Side-chain substitutions in a nanobody against an LprI family protein

The starting design was a 120-residue nanobody modelled against a largely helical surface of a lysozyme inhibitor LprI family protein from Neisseriaceae, which it met with its three CDR loops and part of its framework. All structures and effects described here are computed predictions and remain unverified by experiment.

Target sequence, possibly a single domain: MFALSLSAPARAYDVEIYVDPRCKGLEGIDLADCSFHLREKAEADMKKLYRRAKAYTARKRHLRESQKLWEKFAQYECASQSLSSYAAIDFSFCYVRKMQHREKEIRRMYLYGADE

Starting nanobody: QVQLQESGGGLVQPGGSLRLSCAASGSISSFNVMGWYRQTPGNQRELVATIFNNGLTLYADSLKGRFTISRENAENTVYLQMNSLKPEDTAIYYCKYQAWGGFFGFGGYWGQGTQVTVSS

Here is the predicted structure of the unmutated complex.
């Protein structure tokens, strides 16, 4: 990690930076806005899924505790991958992917056998 | 829960200046992004300027350096200094607060909006 100076070098794209295809080709503030929008949408989808799982599962405590641990872990992982001056954008894309994966886990573990 | 208090809008002549402010209060995350959006009738809100928790700023290209976003230390207050205002800057300006990594949802919170009118 480079120094925390605001003048730290901001080279052209690092090959490690993932950009969601829905935001591909965007730069600057438009890329930022797109990343924020995608993350907010994914969070809304996750919140809806979590409420459904909570209503359905007999393992409500397990769901709550596993979700708490998952969120903390996802924060640390996505923060560790945010190496550019635009760390909040990197974090947003990382978190979107983490949420998509977590949704599959929630469906498998807490909504098994649920209709729709 | 985050509440946003916006101020600083008003009527100004072309070429004039205004300073918008937005104070965020409540459950404030140390990892957040704040920004200003604007909206004209019949259009979607557009992001005008944003400031990241590390102090980095981004601006819409259409502003051509006329607007400056800044953040006051330790107060979770952001400002938008708007100079050389033009009639096309007339819009409702909204402050937005976003925090990452919160349990049970992560929110974008919006202010109520403040009207900026630039007319001769």
């Amino acid at each position: 990690m480079f120094a925390l100076s605001l003048s730290a070098p901001a080279r052209a794209y690092d090959v490690e930076i993932y950009v969601d295809p829905r935001c591909k080709g965007l730069e600057g503030i438009d890329l930022a806005d797109c990343s924020f929008h995608l993350r907010e949408k994914a969070e809304a989808d996750m919140k809806k899924l979590y409420r459904r799982a909570k209503a359905y599962t007999a393992r409500k405590r397990h769901l709550r505790e596993s979700q708490k641990l998952w969120e903390k872990f996802a924060q640390y992982e996505c923060a560790s991958q945010s190496l550019s001056s635009y760390a909040a954008i990197d974090f947003s894309f990382c978190y979107v992917r983490k949420m998509q994966h977590r949704e599959k886990e929630i469906r498998r573990m807490y909504l098994y056998g649920a209709d729709e | 829960q985050v509440q946003l208090q916006e101020s600083g809008g008003g009527l100004v002549q072309p070429g004039g200046s205004l300073r918008l402010s937005c104070a965020a209060s409540g459950s404030i995350s140390s990892f957040n992004v704040m920004g200003w959006y604007r909206q004209t009738p019949g259009n979607q809100r557009e992001l005008v300027a944003t400031i990241f928790n590390n102090g980095l700023t981004l601006y819409a290209d259409s502003l051509k350096g006329r607007f400056t976003i800044s953040r006051e230390n330790a107060e979770n207050t952001v400002y938008l200094q708007m100079n050389s205002l033009k009639p096309e800057d007339t819009a409702i300006y909204y402050c937005k607060y976003q925090a990452w990594g919160g349990f049970f949802g992560f929110g974008g919170y919006w202010g109520q909006g403040t009207q900026v009118t630039v007319s001769s």

Residues are numbered sequentially along each chain, without an antibody numbering scheme. Substitutions always refer to the nanobody, and each variant was built on and compared with the baseline, the best design up to that point.

The nanobody's V33, F52, Q98 and W100 gathered around target F36, while its L47 and L58 lay against target I29. Framework Y37 formed a hydrogen bond with target D33, and K96 of CDR3 formed a salt bridge with target E40. In CDR2, L56 and N54 met the target loop containing S85 and Y86.

If L58F was made, the nanobody was predicted to bind far worse. The leucine had fitted against target G28, I29 and Y86, and with phenylalanine there was no reliable pose. A rigid ring is as hydrophobic as leucine but needs more room, which this site probably lacked. Leucine stayed.

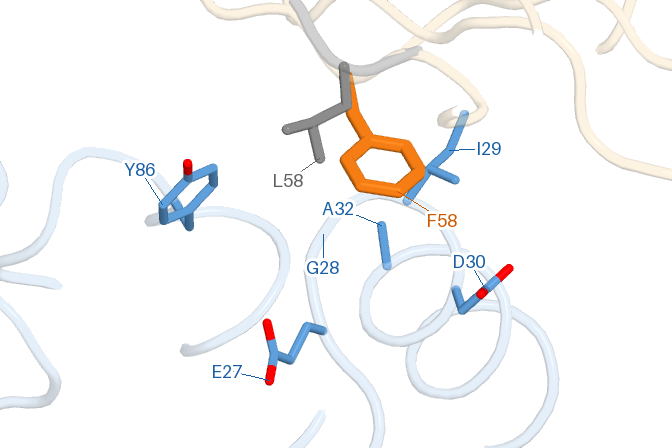
L58F laid onto the earlier pose near target G28, I29 and Y86, with the old side chain gray, the new one orange and target residues blue. Throughout, dashed lines are the polar contacts of just the one model drawn; some don't hold up in repeat predictions, and the text doesn't count them.

The predicted effect of Q98W with W100T on binding was a reduction. Q98 had rested on target F36, and W100 had spread across target F36, R39, A88 and F91. The variant could not be placed with confidence. Threonine offers much less surface than tryptophan, and a large ring at 98 may have crowded its neighbours, but the two effects could not be separated. Neither was kept.

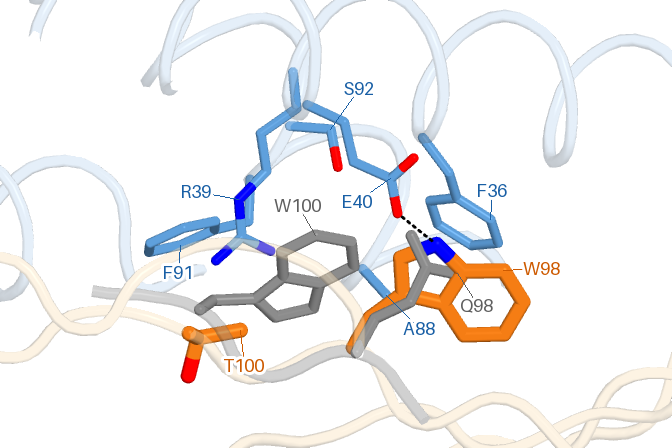
Q98W and W100T near target F36, R39, A88 and F91.

With G108S, predicted binding improved. The glycine in CDR3 had only grazed target E40, whereas serine formed hydrogen bonds with target R39 and E40. A hydroxyl can both donate and accept, which plausibly suited these oppositely charged neighbours. The pose also shifted: W100 traded target R39 for A87, and F103 left target E71. This variant became the baseline.

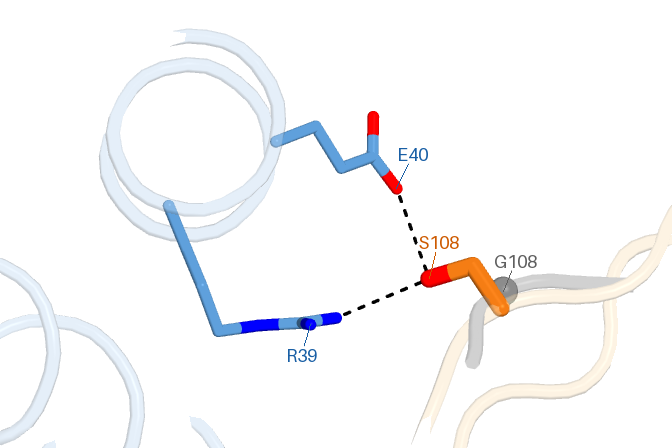
G108S beside target R39 and E40, with the old binder laid onto the new pose.

The predicted affinity conferred by Q98R, W100M and F106E trailed far behind the baseline's. Q98 had touched target F36 and hydrogen bonded to R39, W100 had covered target A87, A88 and F91, and F106 had leaned on target Q75. No dependable pose remained. Arginine at 98 could have been repelled by target R39, though no single substitution could be blamed. The set was dropped.

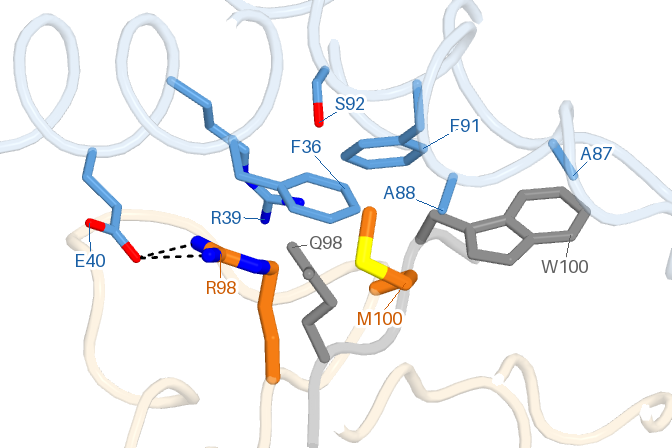
Q98R and W100M near target F36, R39, A88 and F91.

For the variant L56F with G101L, predicted affinity was similar to the baseline's. Phenylalanine kept the old leucine's contact with target S85 but lost Y86, and position 101 had no stable partner before or after. As the pose moved, N54 switched its hydrogen bond from the backbone of target S85 to that of S84. W100 gave up target A87 and A88 for a hydrogen bond with Q75, and F31 reached target F91. Gains and losses apparently cancelled, and the baseline stood.

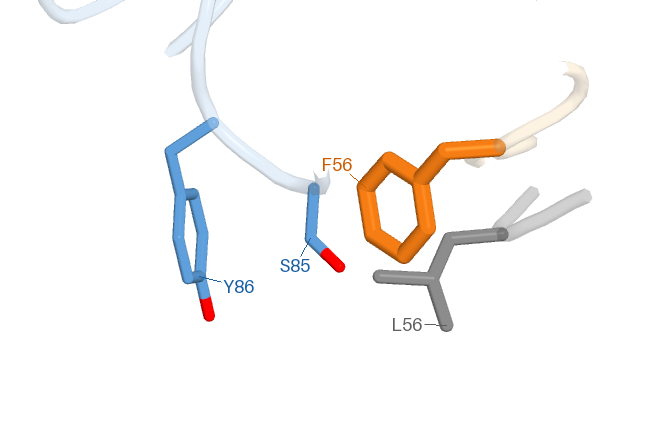
L56F beside target S85 and Y86.

If G107N was made, the nanobody was expected to bind about equally well. Neither glycine nor asparagine held a lasting contact, so the new amide seemed to have no partner. Target A87 merely passed from the nanobody's W100 to its F31. The substitution was not retained.

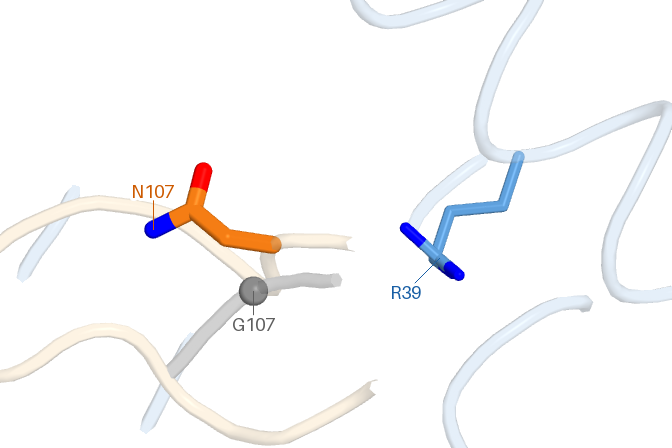
G107N near target R39.

The predicted effect of F52N, L58F and F106Y on binding was a large reduction. F52 had covered target Y86, A88 and I89, L58 had met target G28, I29 and Y86, and F106 had touched target Q75. The model found no convincing arrangement for the variant. Asparagine would poorly replace a ring on such a nonpolar patch, but L58F alone had already been very damaging, so little could be learned about its companions. All were discarded.

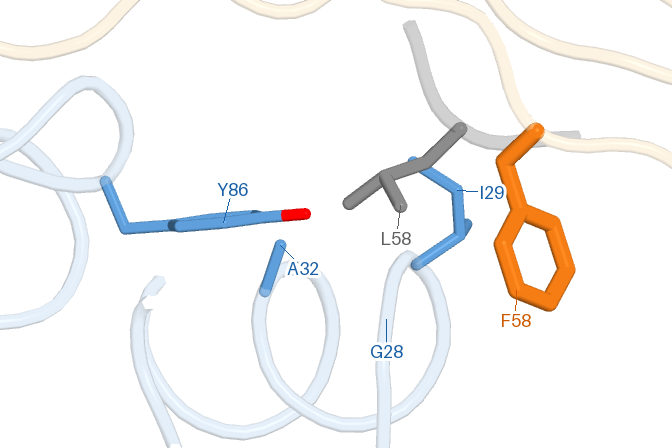
L58F near target G28, I29, A32 and Y86.

With N54D and L58F, predicted binding weakened sharply, and the pose was again uncertain. N54 had hydrogen bonded to the backbone of target S85, and aspartate lacks the amide's ability to donate such a bond. However, the ring replacing L58 beside target I29 could have explained the result by itself. The baseline was unchanged.

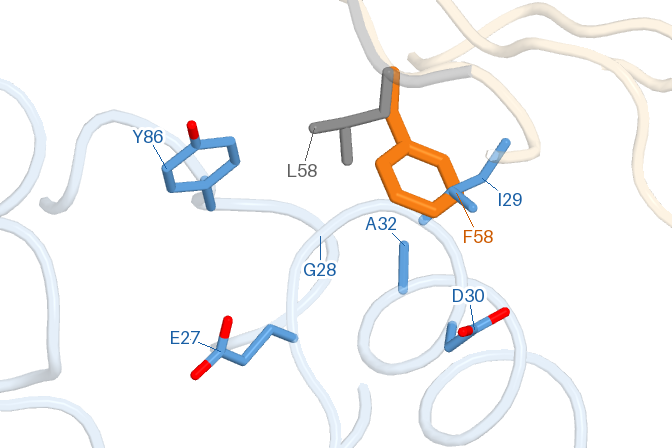
L58F laid onto the earlier pose near target G28, I29 and Y86.

The predicted affinity conferred by L56I roughly equalled the baseline's. Isoleucine lay against target S85 and Y86 just as leucine had. Moving the branch point apparently mattered little here, and the substitution was not adopted.

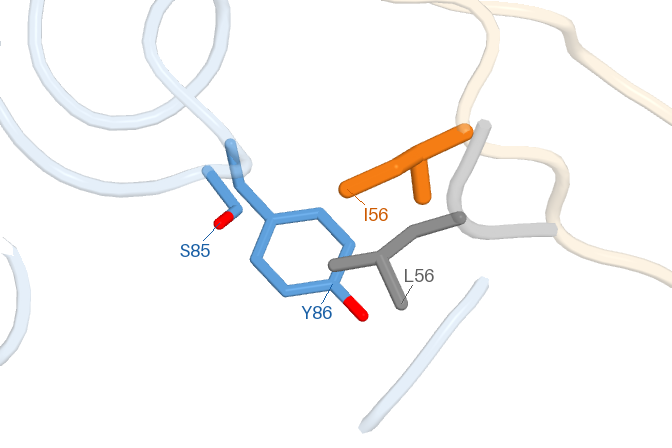
L56I beside target S85 and Y86.

For the variant V33S, G107L and S108I, predicted affinity was far lower. The nanobody's V33 had nestled against target F36 and A88, G107 had had no regular partner, and S108 had hydrogen bonded to target R39 and E40. No trustworthy pose emerged. Putting a hydroxyl on a nonpolar patch while removing one from a charged patch was a likely cause, although the individual effects were unresolved. None was carried forward.

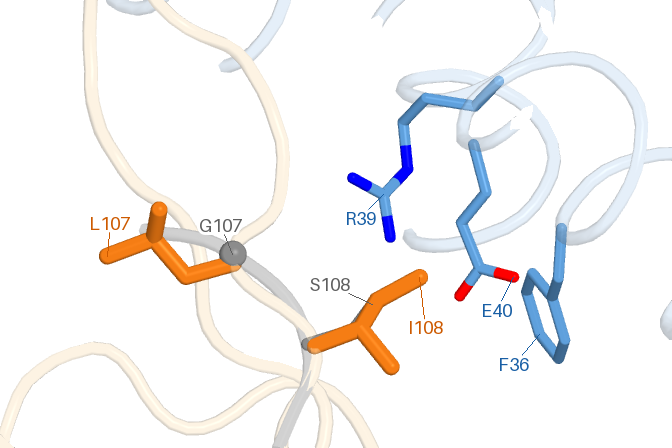
G107L and S108I laid onto the earlier pose near target F36, R39 and E40.

If G101N was made, the nanobody was predicted to bind about as well as before. The glycine had held no steady contact, and asparagine only brushed target A79, whose methyl group offers an amide no hydrogen bond. Elsewhere, L56 slipped off target S85. Glycine remained in the baseline.

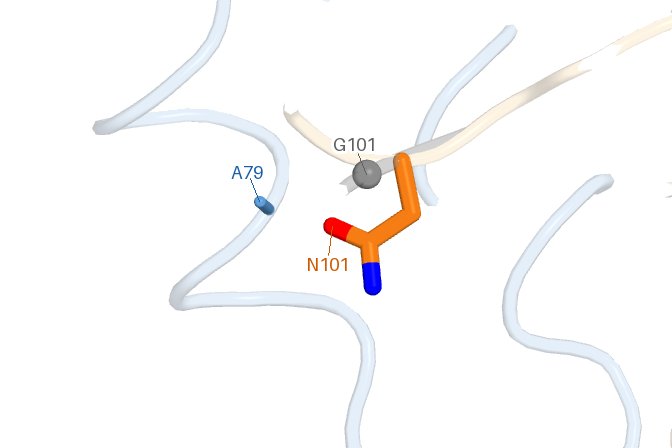
G101N near target A79.

The predicted effect of T50N on binding was a large reduction. The threonine in CDR2 had rested against target I29, and with asparagine the complex had no well-defined pose. Both residues are polar, but threonine has a methyl group and a compact, branched shape, which probably suited the isoleucine better than an amide did. Threonine stayed.

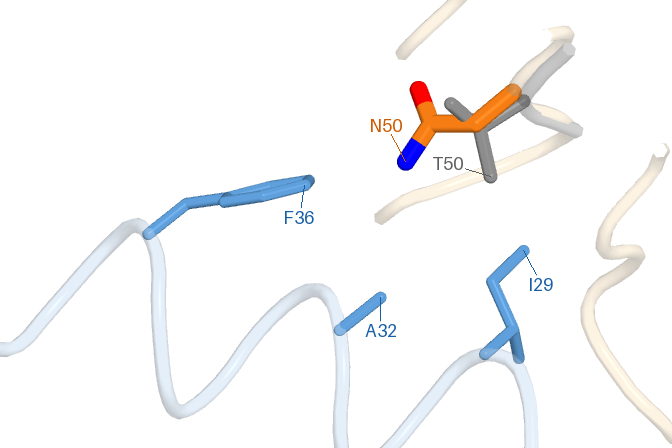
T50N laid onto the earlier pose near target I29, A32 and F36.

With Y59V and G101S, predicted binding held about steady. Valine skimmed target I29 as tyrosine had, and serine made only a faint contact with target Q75 where glycine had none. F103 picked up target Q67 and K68, and F104 reached target K47, while the nanobody's T50 lost target I29. These exchanges brought no evident net benefit, and the pair was set aside.

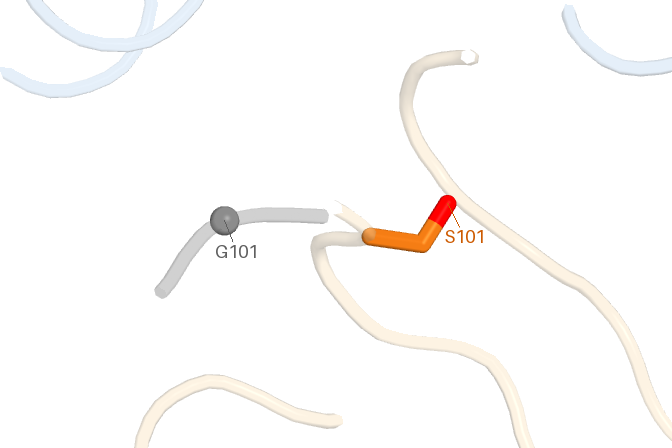
G101S with the old binder laid onto the new pose, and no target residue close enough to be drawn.

The predicted affinity conferred by L56K and G101M exceeded the baseline's. Lysine preserved leucine's contacts with target S85 and Y86, presumably through its hydrocarbon stem. Methionine settled against target A79, giving position 101 a nonpolar contact that glycine had lacked. F106 also gained target F91, while Q98 lost its hydrogen bond to target R39. Methionine's flexible reach may have helped, but neither substitution was tested alone. Both entered the baseline.

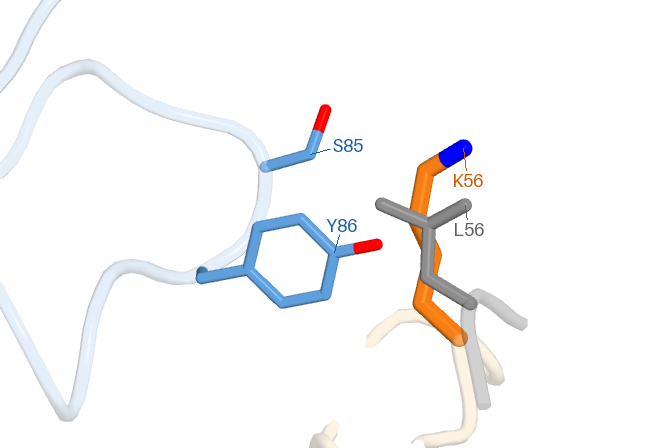
L56K beside target S85 and Y86.

For the variant N53S, W100M and F106T, predicted affinity was higher. Position 53 had no consistent partner in either form. Methionine at 100 kept tryptophan's contacts with target A88 and F91 and exchanged A87 for R39. Threonine at 106 left target Q75, kept F91 and Y95, and added a hydrogen bond to target E43, a combination suited to a side chain with both a methyl and a hydroxyl. F31 gained target A79, A87 and A88, perhaps using room freed by the tryptophan, while M101 left A79 and the backbone of A99 lost a hydrogen bond to target R39. W100M had earlier appeared in a much poorer variant, so the credit belonged to the combination, which became the baseline.

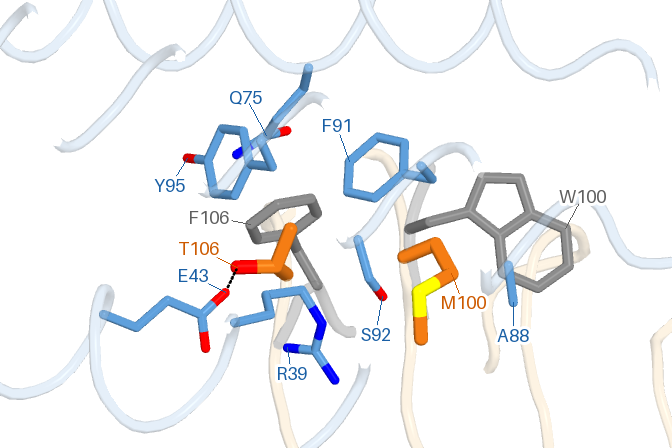
W100M and F106T among target R39, E43, A88, F91 and Y95.

If F52K was made, the nanobody was predicted to bind far worse. The phenylalanine had sat among target F36, Y86, A88 and I89, and the lysine variant could not be positioned reliably. It likely lost broad ring contacts while bringing a charge into a hydrophobic pocket. Phenylalanine was retained.

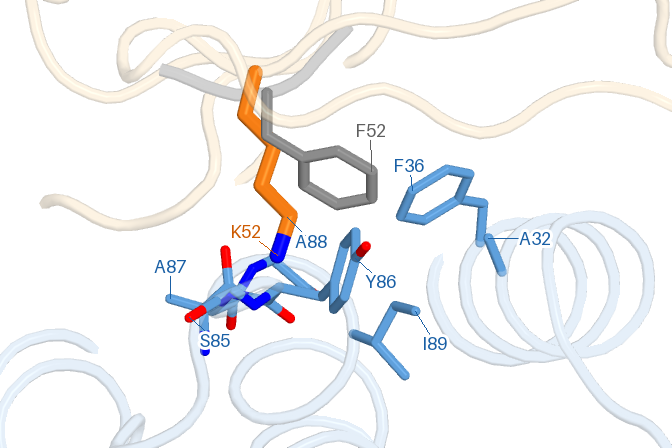
F52K laid onto the earlier pose near target F36, Y86, A88 and I89.

The predicted effect of T57V on binding was neutral. These similarly shaped residues both lay at the fringe of target Y86, so exchanging a hydroxyl for a methyl seemed to matter little. The baseline stood.

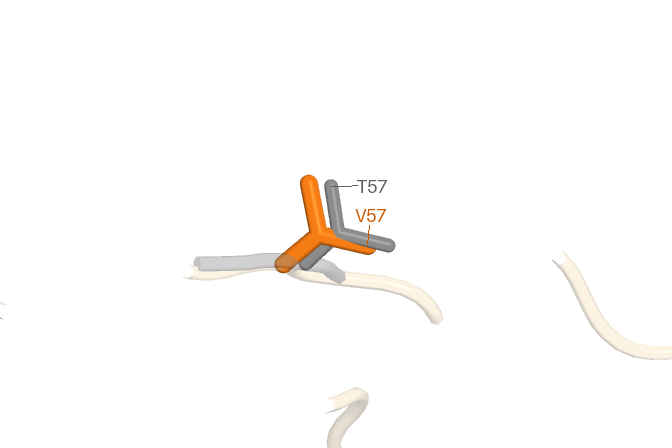
T57V, with no target residue close enough to be drawn.

The best design overall carried N53S, L56K, W100M, G101M, F106T and G108S. It was predicted to bind far better than the starting nanobody, with a confidently modelled interface. In that model M101 lay against target Q75 and Y76, Q98 again hydrogen bonded to target R39, and S108 kept its hydrogen bond to target E40.

Final nanobody: QVQLQESGGGLVQPGGSLRLSCAASGSISSFNVMGWYRQTPGNQRELVATIFSNGKTLYADSLKGRFTISRENAENTVYLQMNSLKPEDTAIYYCKYQAMMGFFGTGSYWGQGTQVTVSS

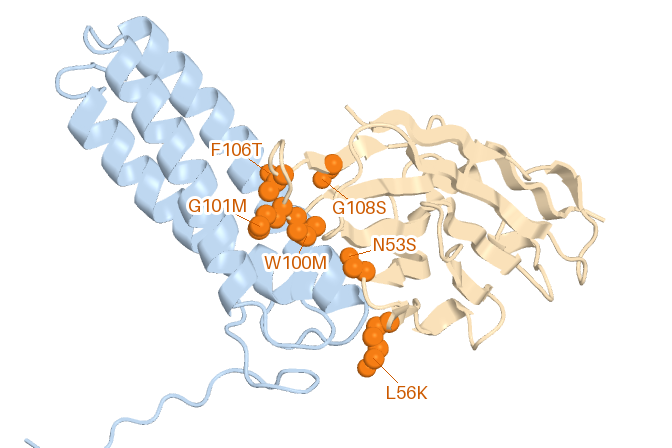
The whole final complex, with the target pale blue, the binder pale orange and side chains that differ from the start as orange spheres.

Against this target, the predictions favored close nonpolar cover of I29, F36, Y86, A88, I89 and F91. On the nanobody, that meant an aromatic ring at 52, leucine at 58 and compact threonine at 50, supported by F31, V33 and L47. Flexible methionines at 100 and 101 belonged to favored combinations. The target's charged D33, R39, E40 and E43 were met by the nanobody's Y37, Q98 and K96 and by small hydroxyl-bearing residues at 108 and 106, with serine at 108 the only gain shown in isolation.

The predictions argued against a ring at nanobody position 58, a charge at 52 and an amide at 50, and less directly against bulky replacements at 98. Positions 56, 57, 59 and 107 tolerated at least some change. Overall, they favored preserving the hydrophobic core and adding small hydrogen-bonding side chains where the target's charges lay within reach.